Side-chain replacements in a minibinder against a CATRA system-associated protein

The target is a CATRA system-associated protein from Micromonospora: MPDHSLPVDLLDDLRNVLDDMDVWRLDPGGWADIDTLLERVAASLAAGATHEFRDAVADLEWSGPTKVKSADSGATGRQPPKIREKVTRLKDTLESPKQSGQGKPSGESGGR

The starting design is a 75-residue minibinder: SSIFIIIVKIVLSILVDELVRLAKKPKITARQGRKAIKDRQEYFYSLTDDPKLGKQVKKEYYLAMKVFLNRLEQN

Predicted starting complex, target first:
Amino acid sequence: MPDHSLPVDLLDDLRNVLDDMDVWRLDPGGWADIDTLLERVAASLAAGATHEFRDAVADLEWSGPTKVKSADSGATGRQPPKIREKVTRLKDTLESPKQSGQGKPSGESGGR
Amino acid sequence: SSIFIIIVKIVLSILVDELVRLAKKPKITARQGRKAIKDRQEYFYSLTDDPKLGKQVKKEYYLAMKVFLNRLEQN
Repeated sequence: MPDHSLPVDLLDDLRNVLDDMDVWRLDPGGWADIDTLLERVAASLAAGATHEFRDAVADLEWSGPTKVKSADSGATGRQPPKIREKVTRLKDTLESPKQSGQGKPSGESGGR
Repeated sequence: SSIFIIIVKIVLSILVDELVRLAKKPKITARQGRKAIKDRQEYFYSLTDDPKLGKQVKKEYYLAMKVFLNRLEQN
């Protein structure tokens, strides 16, 4: 694909869910699922892979707690530090104009 | 348990009808569709205190959300 930027609407969706996540309470299994999803988001964002990115963001949104009622809540906790670090990295990436608008660098091993 | 099966079938029937209508809307965006499906899931989840039924409702609406996204990509 010559287009190496993701649609602004999808990037906004990610920003919104990362902000919402700050107040989520999930059991440890829920946070483990979030960890995997954040890796999928990061990989698809770096690759400019729109289908994979849309799918990963949708799954991330879906993984949030139920707002209306927490009948299935067990021992839940706030965002673990490992997740916080990944969220911060993604937010920084979204705020970079080159990265969010264009920034599909070669993506090869270029030094890291 | 027979009441559980009946409720699941009713929820599934409503879900199929909703998915068909949602996928035919000419101006719906992926975000709008995901939100509509999630709001319906949360509504039906709120109608029951049975955790087994609640988990089944969540699963069915998650699958509906994925079908919806796939149909949008084809159009």

The binder's second and third helices face a helical patch of the target, where Trp62 and Ala58 lie among the acidic Asp13, Asp55, Asp59 and Glu61, and the adjoining loop from Gly64 to Asp72. All structures and binding effects described here are computed, not measured. Replacements always name binder residues, and each trial modifies the current lead, the best design so far.

1. Put simply, Arg34Lys/Glu73Ile is predicted to make the binder stick less tightly. Originally, binder Arg34 forms salt bridges with target Asp13 and Glu61, and binder Glu73 hydrogen-bonds to target His51. The variant cannot be placed reliably, and neither replacement can be blamed alone.

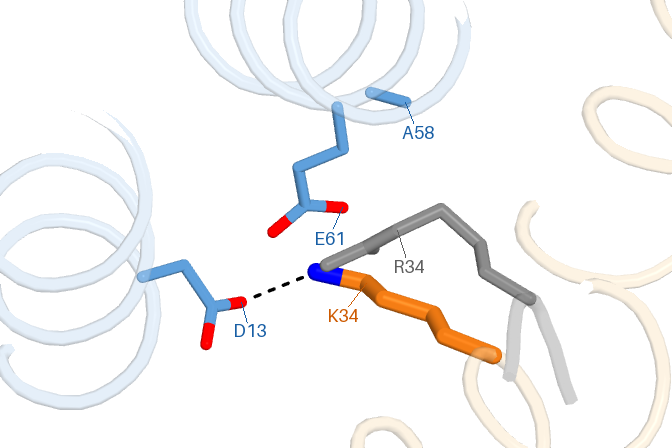
Arg34Lys near target Asp13, Ala58 and Glu61, with the old side chain gray, the new one orange and target residues blue. Each close-up shows one of several predicted models, with close polar atoms joined by dashes; only those that persist from model to model count as bonds in the text.

2. Against the current lead, Gly54Phe gives weaker predicted binding. This third-helix glycine has no steady partner on the target, and the variant's position is uncertain, so the contacts offer no explanation.

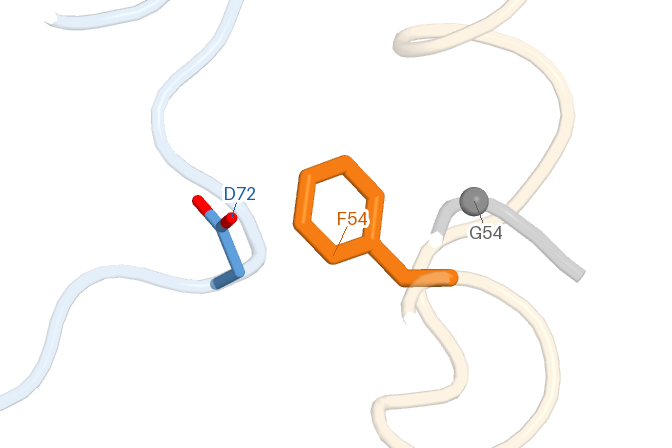
Gly54Phe laid onto the earlier pose, near target Asp72.

3. In a word, the prediction for Arg31Ala/Met65Ile is worse. In the lead, Arg31 pairs with target Asp13, while Met65 rests against target Ala58 and Trp62. No dependable complex emerges; the lost charge, the stiffer branched side chain or both could be responsible.

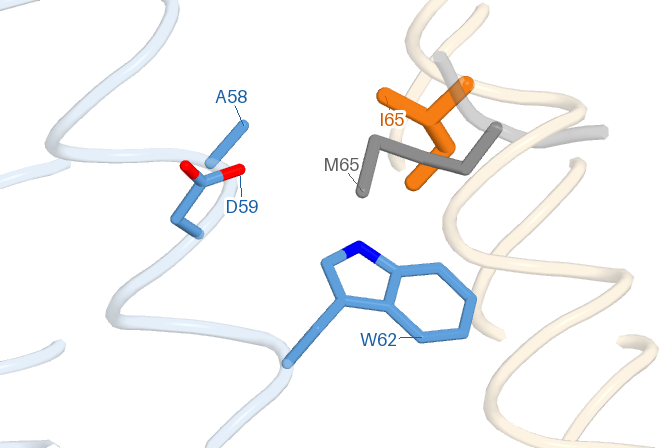
Met65Ile beside target Ala58, Asp59 and Trp62.

4. With Arg31Gln, the binder is expected to bind less strongly. Neutral glutamine cannot reproduce this second-helix arginine's salt bridge to target Asp13. That suggests the charge matters, although the variant's geometry remains unresolved.

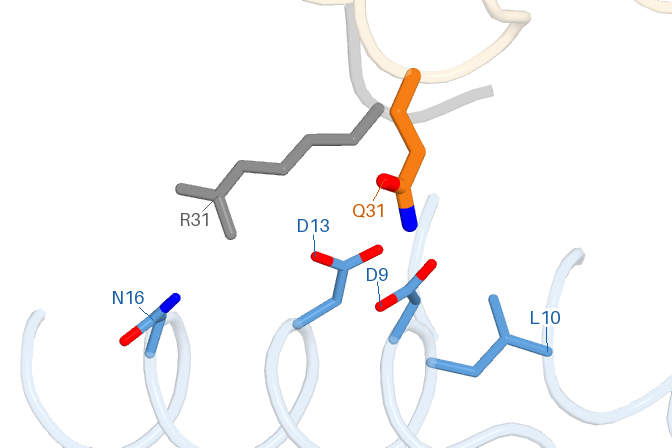
Arg31Gln laid onto the earlier pose, near target Asp13 and Asn16.

5. Ile37Leu/Tyr45Leu is predicted to make the binder stick more tightly. On the second helix, Leu37 meets target Trp62 as isoleucine did, while Leu45 only grazes target Thr66, where tyrosine lay against Thr66 and Lys69. Binder Lys38 and Glu42 gain hydrogen bonds to the target backbone at Trp62 and Lys67, respectively. These may outweigh the loss of Arg31's packing against target Asp13 and Lys58's hydrogen bond to target Thr66. Both replacements are carried forward, their separate contributions unknown.

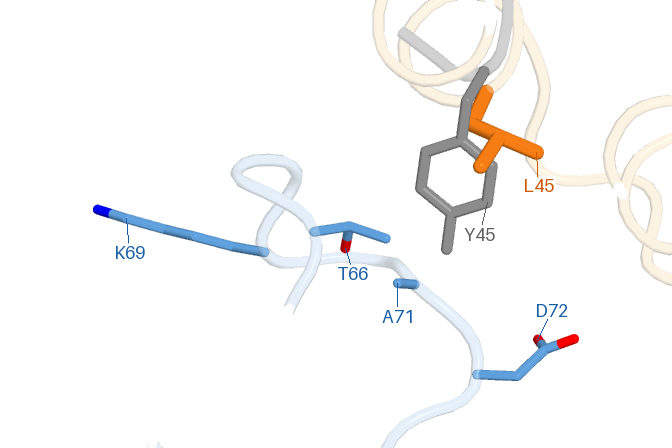
Tyr45Leu beside target Thr66, Lys69, Ala71 and Asp72.

6. Compared with the current lead, Lys66Gly is computed to bind far more weakly. The lysine, on the third helix, bridges target Asp55 and Asp59. Glycine removes that charge and may also loosen the helix, and no convincing bound arrangement remains.

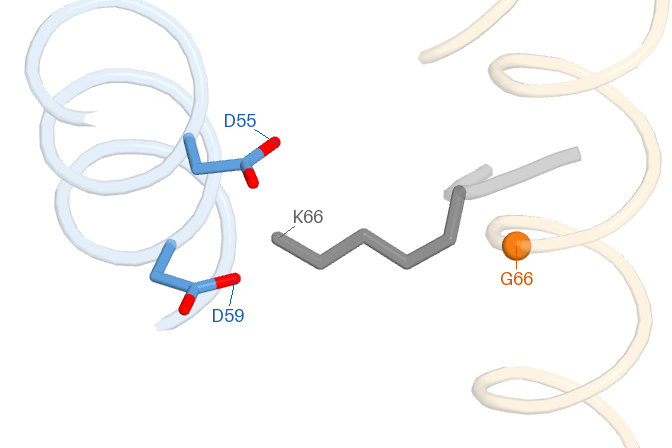
Lys66Gly laid onto the earlier pose, near target Asp55 and Asp59.

7. The computed verdict on Arg31Asn/Lys35Tyr is far worse. In the lead, Arg31 now touches target Asn16 and pairs with Asp20 and Glu61, while binder Lys35 sits near the like-charged target Lys67. Losing the salt bridges may outweigh any relief from repulsion, but the variant has no reliable placement and the effects cannot be separated.

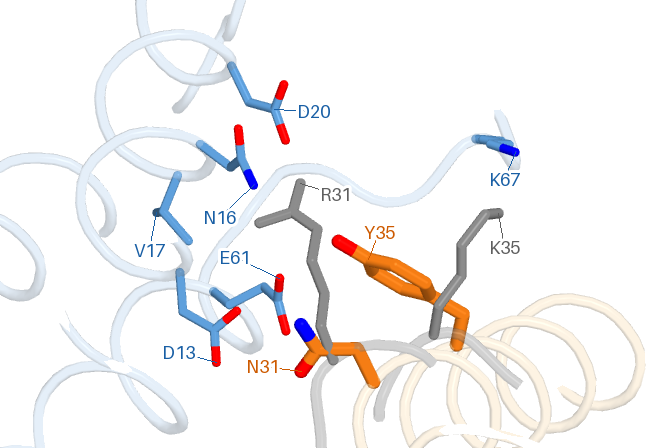
Arg31Asn/Lys35Tyr laid onto the earlier pose, near target Asn16, Asp20, Glu61 and Lys67.

8. Given Tyr61Ala, the binder is expected to bind much more strongly. The third-helix tyrosine scarcely contacts target Trp62, whereas the smaller alanine packs against it. Binder Lys38 gains a hydrogen bond to the backbone of target Gly64, and binder Leu69 reaches target Ala58. Removing bulk apparently lets the helices settle closer. This variant becomes the current lead.

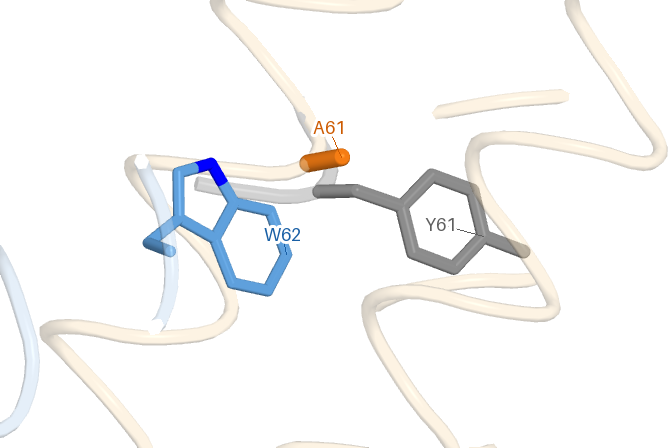
Tyr61Ala beside target Trp62.

9. Gly54Phe, tried on this lead, is predicted to tighten binding. Where glycine had no lasting contact, the ring lies against target Val68, Lys69 and Ser70, and binder Leu45 now presses on target Thr66. The contrast with trial 2 suggests that the intervening replacements let the loop accommodate the ring. Phe54 is kept.

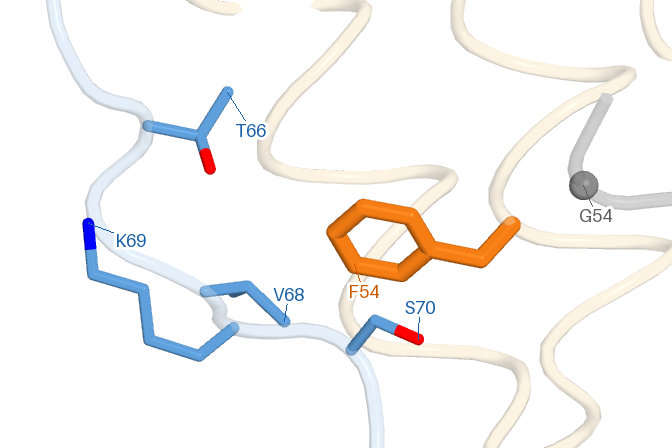
Gly54Phe beside target Thr66, Val68, Lys69 and Ser70.

10. Relative to the current lead, Leu45Asp gives far weaker modelled binding. Leucine contacts target Thr66 and Val68; aspartate retains only Val68. Binder Glu42 loses its hydrogen bond to the target's Val68 backbone, and binder Phe54 parts from target Val68 and Ser70. A short, charged side chain probably suits this nonpolar contact poorly.

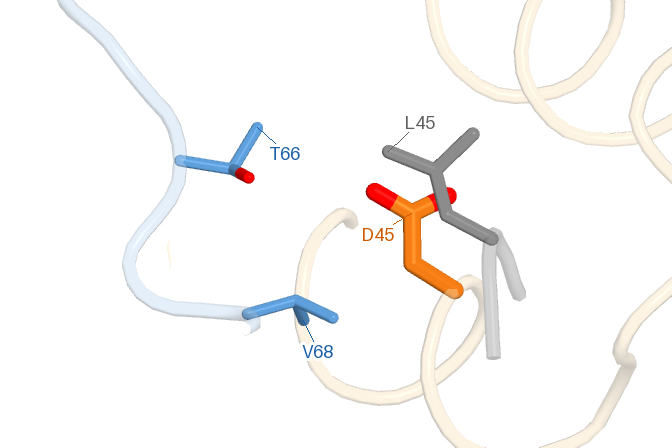
Leu45Asp beside target Thr66 and Val68.

11. In a word, Leu37Ile/Phe54Ser is predicted to be worse. Either residue at binder position 37 meets target Trp62, but serine keeps none of phenylalanine's loop contacts, and binder Leu45 loses its packing against target Thr66. The missing ring is the likelier cause, though this trial does not isolate it.

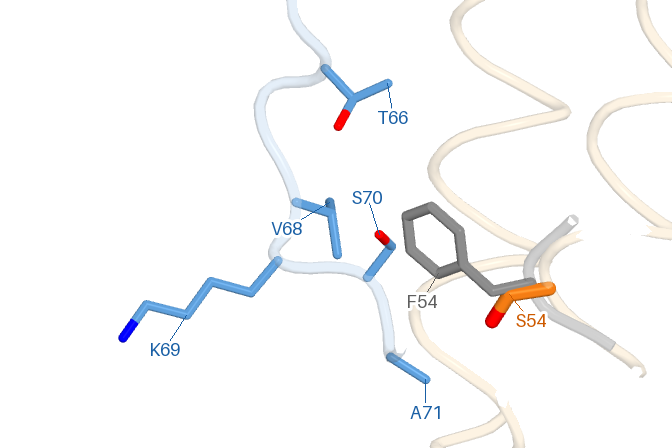
Phe54Ser beside target Thr66, Val68, Lys69 and Ser70.

12. With Leu45Ile, the binder is expected to bind less strongly. Isoleucine merely brushes target Thr66 and Val68, against which leucine packs, and binder Phe54 loses its hold on that valine. Since the isomers are similarly hydrophobic, shape appears to matter here.

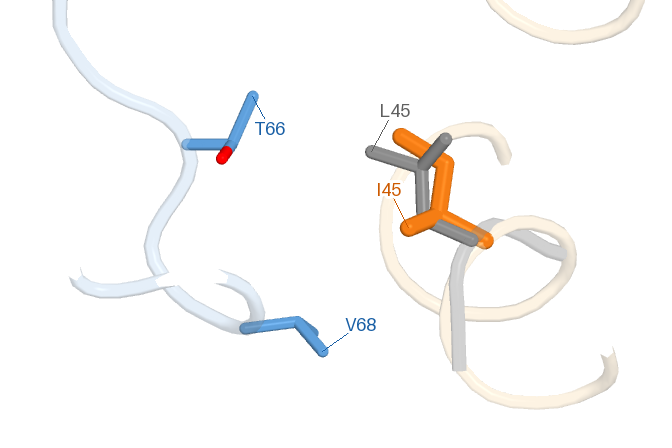
Leu45Ile beside target Thr66 and Val68.

13. Put simply, Glu42His loosens predicted binding. The second-helix glutamate lies along target Thr66 and Lys67 and hydrogen-bonds to the backbone of Lys67 and Val68. Histidine touches the latter pair without those bonds, probably because its ring cannot match a carboxylate in accepting them from neighbouring amides.

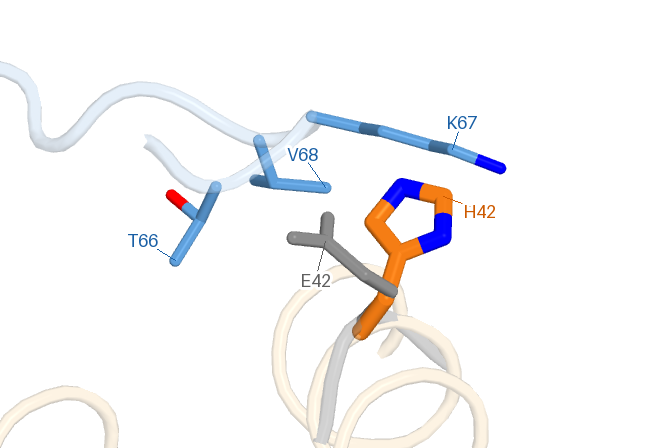
Glu42His beside target Thr66, Lys67 and Val68.

14. Against the current lead, Tyr62Trp is about equivalent in predicted binding. Both rings, projecting from the third helix, hydrogen-bond to target Asp59 and contact target Trp62, which may explain the tolerance. Packing against Asp59 is lost, and binder Lys66 comes near the like-charged target Arg40. The lead retains tyrosine.

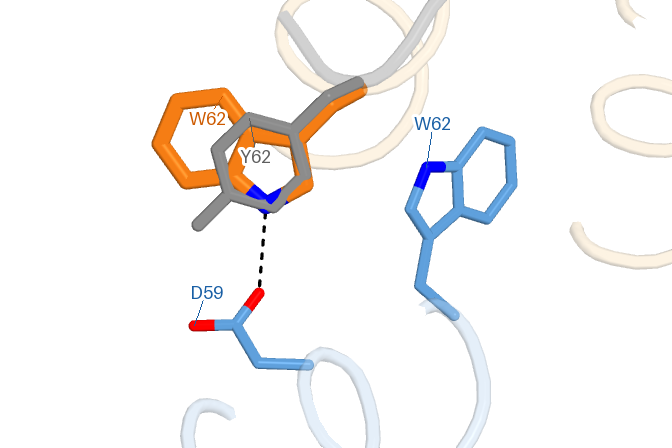
Binder Tyr62Trp beside target Asp59 and Trp62.

15. In brief, the prediction for Gln41Tyr is far worse. The second-helix glutamine only skims target Trp62 and Thr66, while tyrosine packs against the tryptophan. However, binder Lys38 and Glu42 lose their bonds to the target backbone at Trp62 and Val68, and binder Phe54 also leaves that valine. The added bulk may wedge the surfaces apart.

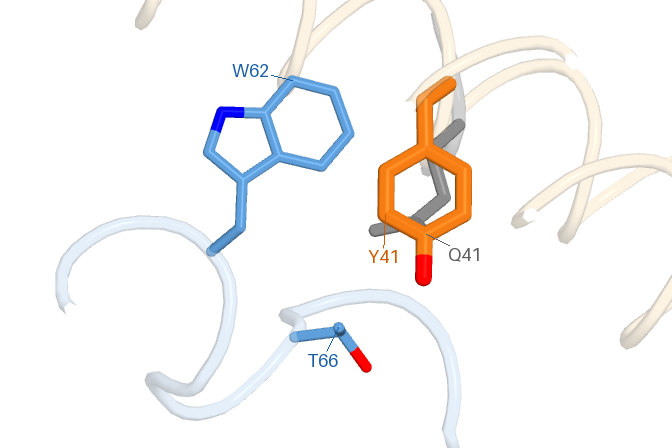
Gln41Tyr beside target Trp62 and Thr66.

16. If the binder carries Lys66Thr/Glu73Gln, it is expected to bind less strongly. Threonine gives up the salt bridges to target Asp55 and Asp59. Glutamine still touches target His51 but trades a salt bridge with Arg54 for a hydrogen bond to Asp55. New contacts, from binder Arg31 to target Asp13 and from binder Lys38 to the target's Glu61 backbone, apparently do not compensate for the lost charge pairs.

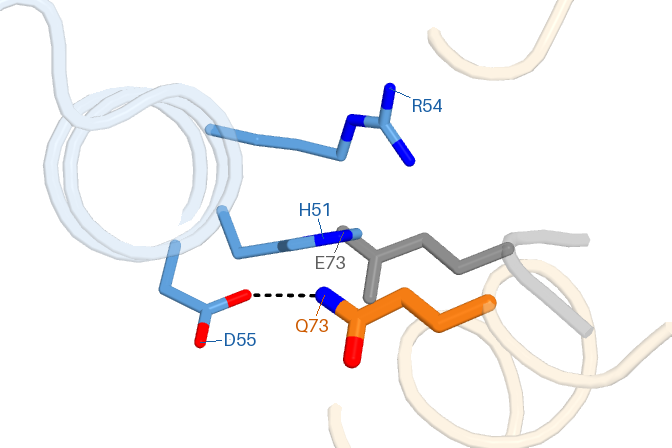
Glu73Gln beside target His51, Arg54 and Asp55.

The best design overall is that of trial 9, which carries Ile37Leu/Tyr45Leu/Gly54Phe/Tyr61Ala. Its interface is modelled with confidence, and its predicted binding is far better than that of the starting design.

Its sequence is: SSIFIIIVKIVLSILVDELVRLAKKPKITARQGRKALKDRQEYFLSLTDDPKLFKQVKKEAYLAMKVFLNRLEQN

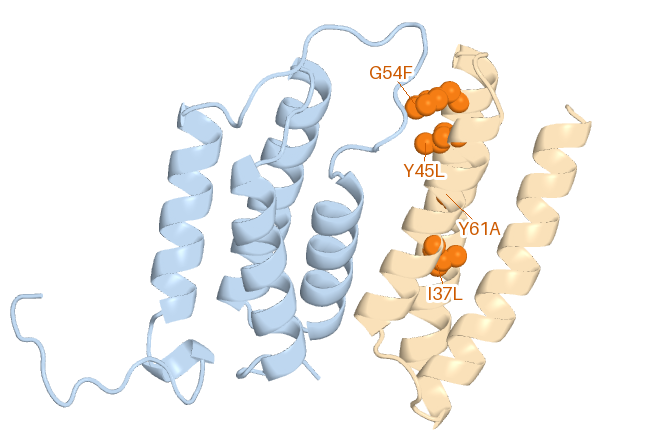
The final complex, with the target pale blue, the binder pale orange and side chains that differ from the start as orange spheres.

Around target Trp62, the predictions favor a close-fitting cluster of binder residues: aliphatic Leu37 and Met65, a small residue at 61, and a hydrogen-bonding aromatic at 62. Along the target loop, they favor binder Lys38 and Glu42 as partners for the backbone, leucine at 45 and, once the other retained replacements are present, phenylalanine at 54. At the edges they favor complementary charge, with binder Arg31, Arg34 and Lys66 facing the target's acids and binder Glu73 facing target Arg54. The evidence for binder positions 34, 37, 65 and 73 comes only from paired replacements.

The predictions disfavor removing those charges from the binder, placing bulky tyrosine at 41 or 61, aspartate or isoleucine at 45, or histidine at 42. A side chain is best judged by its effect on the whole interface, since one added contact can cost its neighbours theirs.